A nanobody against archaeal elongation factor 1-beta

The starting design is a 121-residue nanobody (VHH) modelled against strands and loops of archaeal elongation factor 1-beta. All structures and effects on binding described here are computed predictions, not measurements.

Target sequence: MGKVAAVYNMVPESPEINPEDIVKAIPSVLPDGVGVNNVVIKPFAFGLKIIEVTCIMDDAAGIIEKLEEALRSIPNVQSVENTMVTLI

Starting design: QVQLVESGGGMVQPGGSLRLSCAASGFTFSDYYDHWVRRAPGKGPEWVSTINKDGSRTSYADSVEGRFTISRDNAKNTLYLQMNSLKPEDTALYYCAKIGLDPERRLEFYWGQGTQVTVSS

The predicted pose of the binder on its target:
Amino acid sequence: MGKVAAVYNMVPESPEINPEDIVKAIPSVLPDGVGVNNVVIKPFAFGLKIIEVTCIMDDAAGIIEKLEEALRSIPNVQSVENTMVTLI
Amino acid sequence: QVQLVESGGGMVQPGGSLRLSCAASGFTFSDYYDHWVRRAPGKGPEWVSTINKDGSRTSYADSVEGRFTISRDNAKNTLYLQMNSLKPEDTALYYCAKIGLDPERRLEFYWGQGTQVTVSS
Repeated sequence: MGKVAAVYNMVPESPEINPEDIVKAIPSVLPDGVGVNNVVIKPFAFGLKIIEVTCIMDDAAGIIEKLEEALRSIPNVQSVENTMVTLI
Repeated sequence: QVQLVESGGGMVQPGGSLRLSCAASGFTFSDYYDHWVRRAPGKGPEWVSTINKDGSRTSYADSVEGRFTISRDNAKNTLYLQMNSLKPEDTALYYCAKIGLDPERRLEFYWGQGTQVTVSS
């Protein structure tokens, strides 16, 4: 139908992981037709950062789960959570 | 109810050893990375060690590497920290911590009440 924006939070495995290395890997794991709109790196806890990624894609069945699993496949990531989906 | 209960702390002389445990309940333990964090008197939280879901990957703060060993037993829902060659600087309240144990606040750190380790001559 239209386009959707989806927001994901990604947490590195430990404080020793440079979050920029995770961010650099994001384009390589995206499903076809998914683009990155924005990335924000925020403080989280005891030196861990959280990476907030906003992605834009066509609304299709299963795309949110497929993208989540793709982001989770990036090395040194302990968790990925979809926090928002918005039609645009 | 989600619970994290640390134990195994105590008083020990420099050079001594202790083994800490963290008993977890109320959630699927094997779905989460586990962390040890400590808080020394008058200081903020300090990350000590991390272990992944199946225990195949570990990491340590420089201050404890080579002396501490993190491990987990997913069948017993228990996290461990073996502490060897203890120094006075290791004196702290030790917590096990997990991310995202509250469904409404999944990306928050959750920790127990801690177990006190005191290293003094």

Numbering is sequential along each chain and follows no antibody scheme. The binder's His35 (CDR1), Val37 and Trp47 (framework) and Phe109 (CDR3) gather around Phe46 in a target loop. Binder Tyr33 hydrogen-bonds to target Glu13, which also forms a salt bridge with binder Arg57. In CDR3, Ile99, Arg106 and Leu107 lie against the target's strands. Each variant is made from the best design so far, the incumbent, and compared with it.

Does Ile99Val in CDR3 help predicted binding, hurt it, or leave it unchanged?

Result: It hurts greatly. Ile99 rests against target Phe44 and Gln78, whereas the valine variant cannot be placed reliably on the target. Valine is only one carbon smaller, so isoleucine's reach may matter, though there are no dependable new contacts to confirm this.

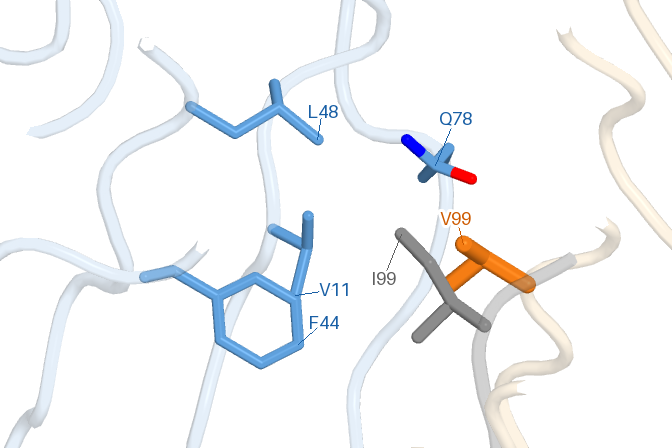
Ile99Val laid onto the earlier pose, with the old side chain gray, the new one orange, and target Val11, Phe44, Leu48 and Gln78 blue. The close-ups each come from a single predicted structure, whose polar contacts are dashed; a bond that most other predictions lack is treated as absent in the text.

Is the Glu108Arg variant predicted to bind the target more strongly?

Result: Yes, it is predicted to bind more strongly and becomes the incumbent. Either residue at this CDR3 position only grazes target Phe44. Nearby, binder Arg105 gains a hydrogen bond to the backbone of target Asn82, while binder Arg106 stops packing against target Glu81. The charge reversal may suit the acidic target or shift the loop.

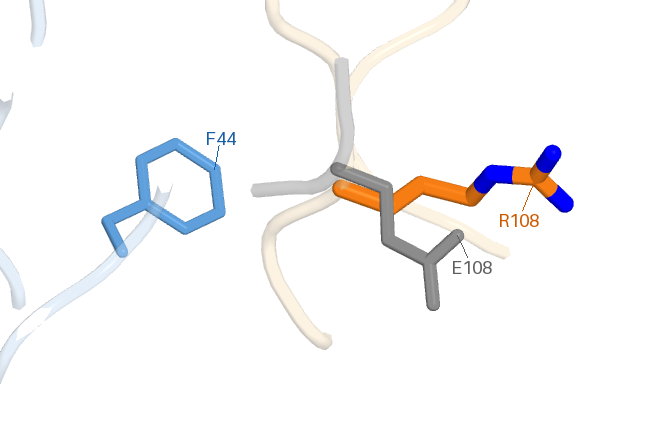
Glu108Arg beside target Phe44.

Is the Leu101Lys variant expected to be a poorer binder than the incumbent?

Result: Yes, a far poorer one in the prediction. Both side chains at this CDR3 position touch target Glu81, but lysine forms no salt bridge with it. Binder Arg105 loses its new hydrogen bond, and binder Leu107 leaves target Asn9 and Phe44, suggesting that the long, charged side chain unsettles the loop.

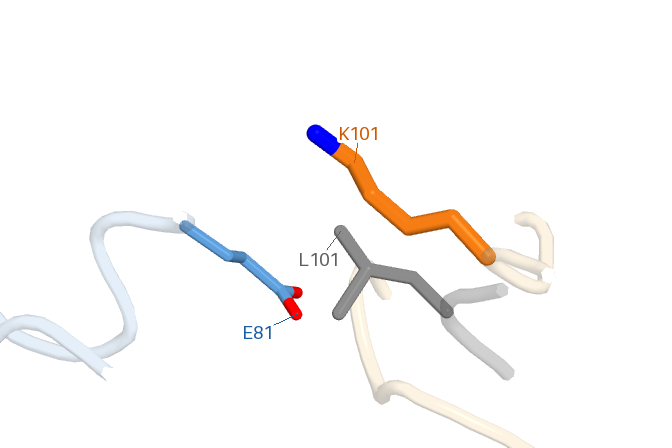
Leu101Lys beside target Glu81.

Is Leu101Ala an upgrade over the incumbent for predicted binding?

Result: No, it is a sideways move, and Leu101 stays. Alanine still touches target Glu81, although binder Leu107 loses contact with target Phe44 and Ile50. Leucine's full bulk seems unnecessary at position 101.

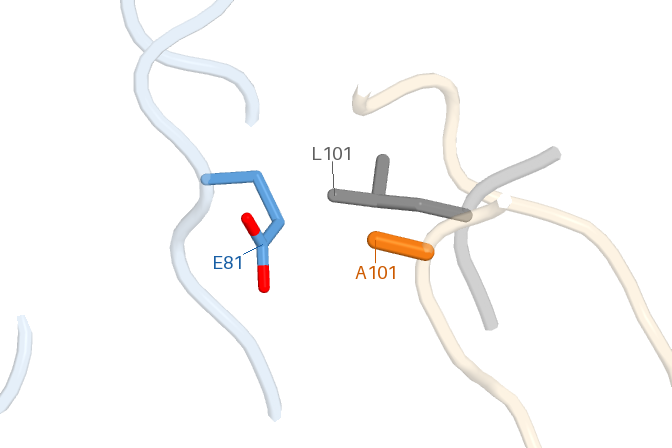
Leu101Ala beside target Glu81.

Will Leu107Ile let the binder engage the target more strongly?

Result: Yes, more strongly as modelled, and the mutation is carried forward. In CDR3, leucine meets target Asn9, Phe44 and Ile50. Isoleucine instead lies across the strand residues Asn9, Val11, Ser79 and Glu81, and its backbone hydrogen-bonds to Glu81. Branching closer to the backbone may seat the loop better on these strands. Among other shifts, binder His35 trades its hydrogen bond to target Gln78 for contact with Phe46, binder Ile99 also reaches Phe46, and binder Thr50 meets target Ser14.

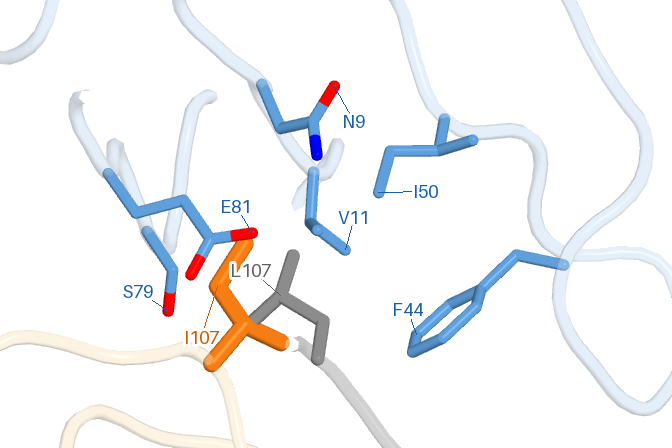
Leu107Ile, with the old binder laid onto the new pose, among target Asn9, Val11, Phe44, Ile50, Ser79 and Glu81.

How does Leu101Gly rate for predicted binding: helpful, harmful or neutral?

Result: Very harmful. Leucine now only brushes target Arg72, Ser79, Val80 and Glu81, and glycine holds no lasting contact. Binder Ile107 loses target Ser79, and gains elsewhere do not compensate. Since alanine is tolerated in the earlier incumbent, the likely problem is that glycine makes CDR3 too flexible.

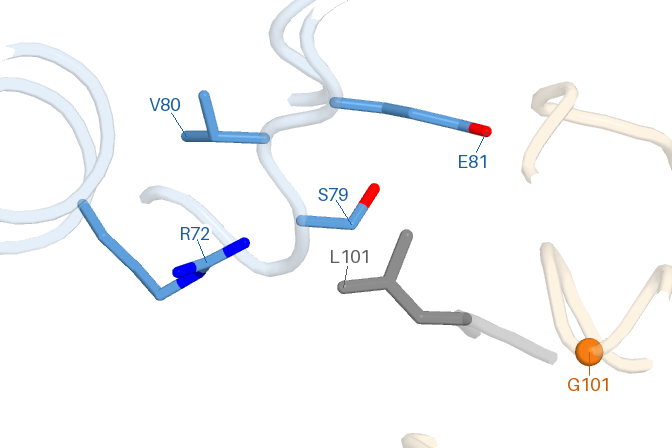
Leu101Gly near target Arg72, Ser79, Val80 and Glu81.

Is the Ser59Arg variant predicted to bind more strongly?

Result: No, it is predicted to bind more weakly. In CDR2, serine just skims target Ser14 and Glu16. Arginine forms salt bridges with target Glu13 and Glu16, rests on Ser14 and hydrogen-bonds to Asn76. However, binder His35, Trp47 and Thr50 lose their packing against target Phe46, Glu16 and Ser14, respectively. Attractive charge pairs may not repay the packing they displace.

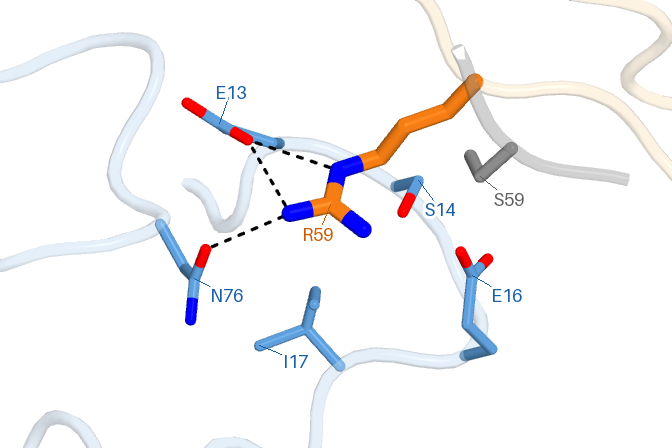
Ser59Arg with target Glu13, Ser14, Glu16, Ile17 and Asn76.

Is Gly100Ala expected to make a poorer binder than the incumbent?

Result: Yes, the prediction is a poorer binder. Glycine sits at the edge of target Ser79, while alanine finds no stable contact, and binder Ile107 comes away from target Asn9 and Val11. The added methyl group may interfere with a CDR3 shape that glycine allows.

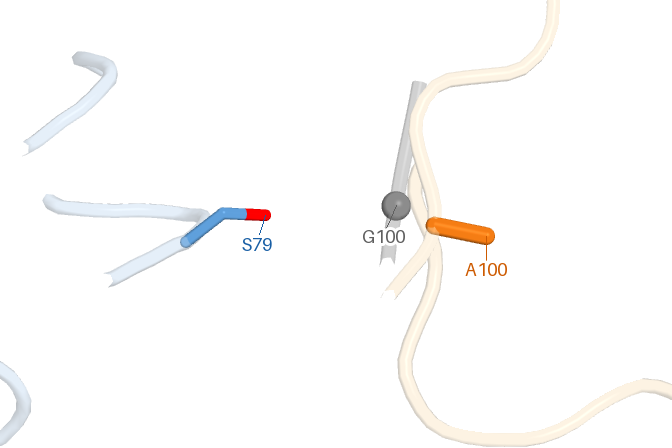
Gly100Ala near target Ser79.

Is Phe109Val an upgrade for predicted binding?

Result: Yes, it is an upgrade, and this variant becomes the incumbent. Phenylalanine at this CDR3 position lies against target Ala45 and Phe46, whereas valine meets Phe44. Binder Ile107 also gains Phe44 as binder Ile99 gives it up. A compact hydrophobic side chain may let this end of CDR3 settle more closely around the target's ring.

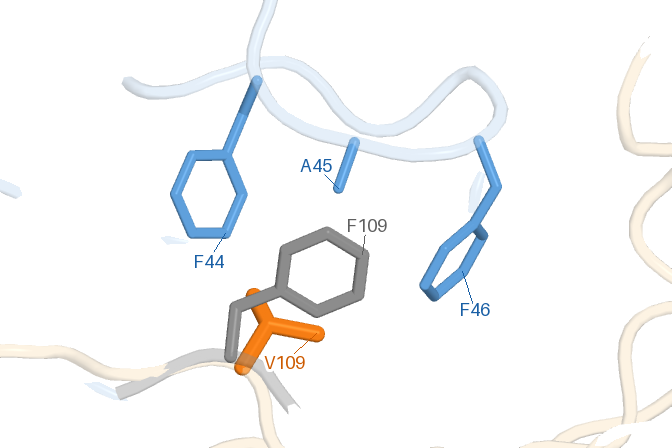
Phe109Val with target Phe44, Ala45 and Phe46.

Will Ile107Gln let the binder engage the target more strongly?

Result: No, less strongly as computed. Glutamine hydrogen-bonds to target Asn9 and touches Phe44 and Ile50, but gives up isoleucine's contacts with Val11, Ser79 and Glu81, including the backbone hydrogen bond. A salt bridge from binder Arg105 to target Glu68 also disappears. A flexible polar side chain seems to fit these strands less well.

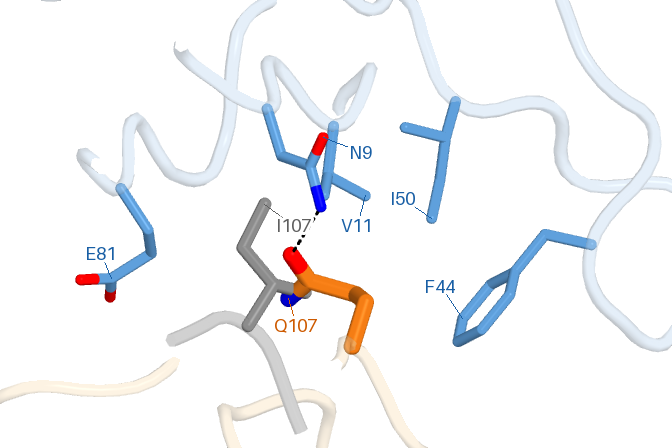
Ile107Gln, with the old binder laid onto the new pose, among target Asn9, Val11, Phe44, Ile50 and Glu81.

Does Val109Tyr help predicted binding, hurt it, or make no difference?

Result: It hurts. Tyrosine keeps valine's contact with target Phe44 and adds Ala45, but Trp111 in the binder's framework loses target Phe46. Both aromatic residues tried at position 109 trail valine, which suggests that a ring crowds this corner.

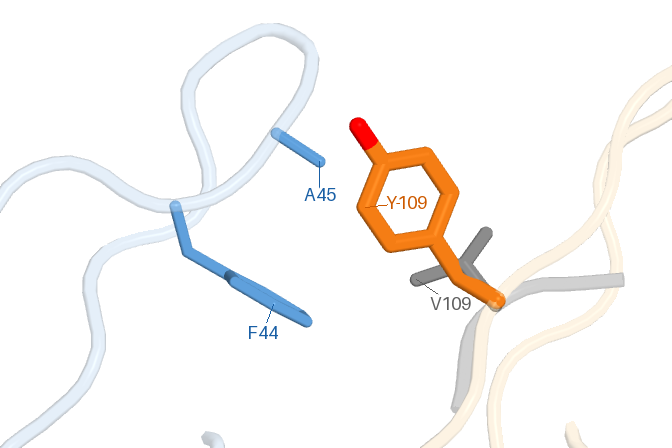
Val109Tyr with target Phe44 and Ala45.

Is the His35Thr variant predicted to bind more strongly?

Result: No, its predicted binding is far weaker. In CDR1, histidine rests against target Phe46, and with threonine no trustworthy bound arrangement emerges. The shorter side chain may leave the target's ring poorly supported.

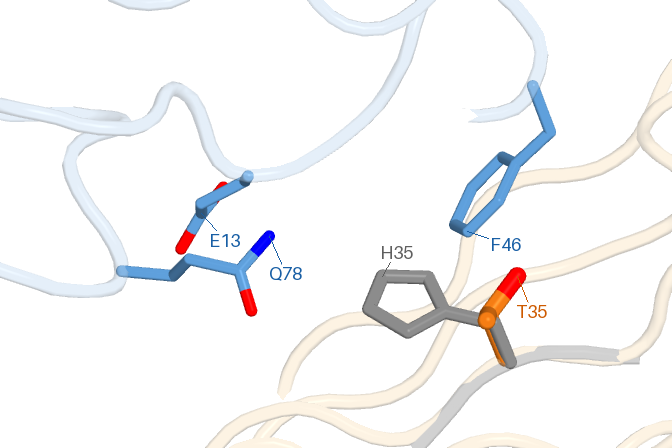
His35Thr laid onto the earlier pose, near target Glu13, Phe46 and Gln78.

Is the Ile99Tyr variant expected to be a poorer binder than the incumbent?

Result: Yes, it is modelled as far poorer. Isoleucine touches target Phe46 and Gln78. Tyrosine keeps both, adds target Val11 and Leu48, and hydrogen-bonds to the backbone of Pro12 and Glu13, while its own backbone bonds to Gln78. These contacts do not explain the drop. With valine also faring badly, the site may demand isoleucine's particular size and shape.

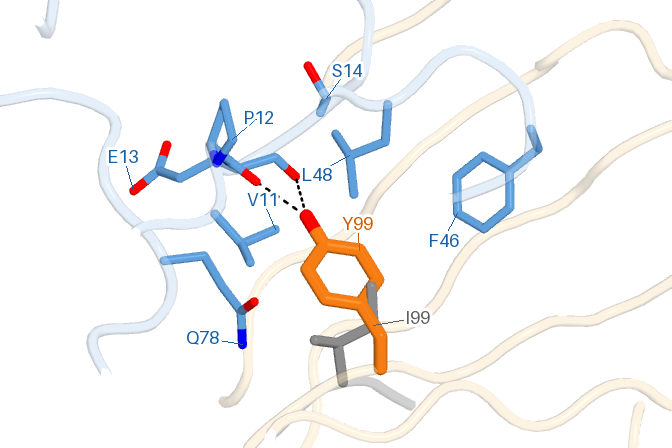
Ile99Tyr among target Val11, Pro12, Glu13, Phe46, Leu48 and Gln78.

Is His35Val an upgrade for predicted binding?

Result: No, it is a large downgrade. Histidine sits against target Phe46, but the valine variant, like the threonine one, has no convincing placement. A small branched residue appears inadequate here, whether polar or hydrophobic.

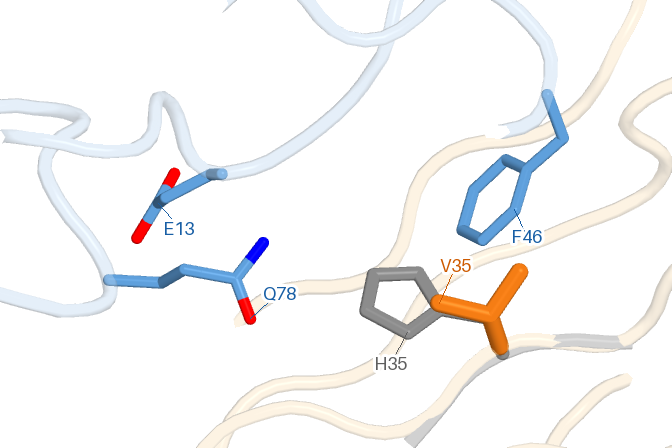
His35Val laid onto the earlier pose, near target Glu13, Phe46 and Gln78.

Will Ile107Pro let the binder engage the target more strongly?

Result: No, it is expected to engage less strongly. Proline touches target Asn9, Phe44 and Ile50 but loses Val11, Ser79 and Glu81, and it has no backbone NH to donate a hydrogen bond. As with glutamine, binder Ile99 leaves target Phe46 and Gln78. Leucine, glutamine and proline all contact target Ile50 and lack the backbone bond to Glu81, so isoleucine's advantage may lie in how it positions the loop.

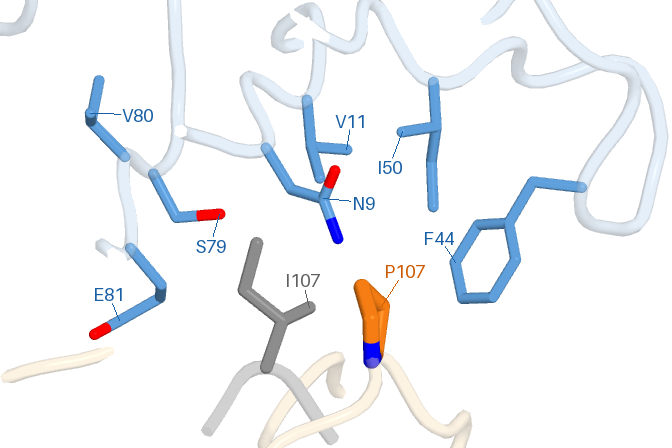
Ile107Pro among target Asn9, Val11, Phe44, Ile50, Ser79 and Glu81.

How does His35Phe rate for predicted binding: helpful, harmful or neutral?

Result: Very harmful. Phenylalanine contacts target Phe46 just as histidine does, and binder Arg105 is no longer close to the like-charged target Arg72, so the contacts leave the loss unexplained. Taken with threonine and valine, this suggests that the position needs histidine's combination of a modest ring and polarity.

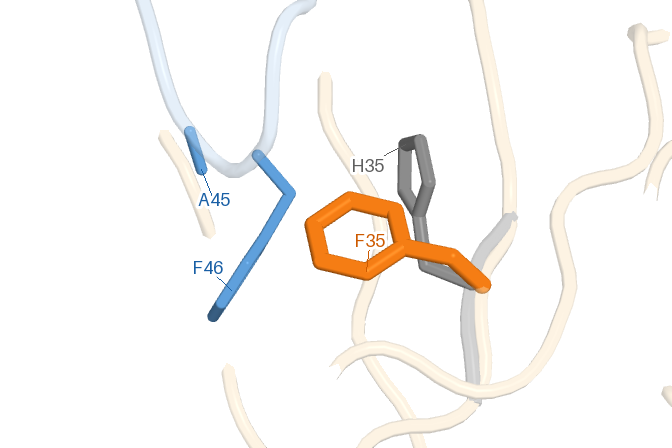
His35Phe, with the old binder laid onto the new pose, beside target Ala45 and Phe46.

The best design overall carries Leu107Ile, Glu108Arg and Phe109Val, three neighbours in CDR3. It is predicted to bind far better than the starting design, and its interface is modelled with confidence.

Final design: QVQLVESGGGMVQPGGSLRLSCAASGFTFSDYYDHWVRRAPGKGPEWVSTINKDGSRTSYADSVEGRFTISRDNAKNTLYLQMNSLKPEDTALYYCAKIGLDPERRIRVYWGQGTQVTVSS

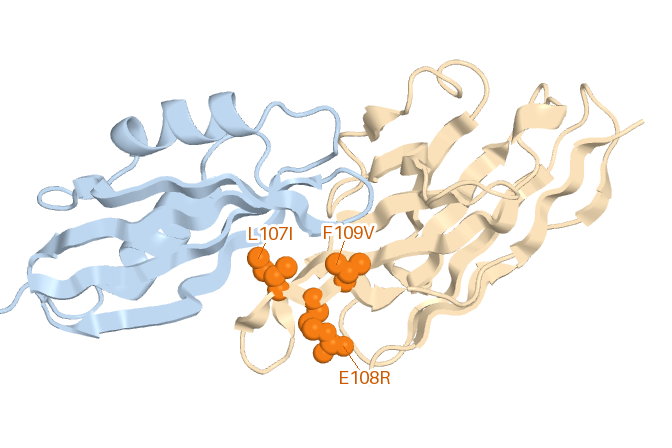
The whole final complex, with the target pale blue, the binder pale orange and the side chains that differ from the start as orange spheres.

Against this target, the predictions favor a binder that surrounds target Phe46 and lays CDR3 across the neighbouring strands. Binder His35, Val37, Trp47, Ile99 and Trp111 enclose that ring. Histidine at 35 and isoleucine at 99 are strongly preferred over both the smaller and the larger replacements tried. On the strands, the favored binder residues are isoleucine at 107, with its backbone bonded to target Glu81, and a compact valine at 109 against target Phe44. Arginine is preferred to glutamate at 108 despite little direct contact. Binder Tyr33 and Arg57 supply polar partners for target Glu13, though no variant tests them.

The predictions also favor keeping glycine at binder position 100 and leucine or alanine at 101. They count against lysine or glycine at 101, glutamine or proline at 107, an aromatic ring at 109 and arginine at 59. Extra contacts alone are a poor guide here, especially when they come at the expense of packing around target Phe46.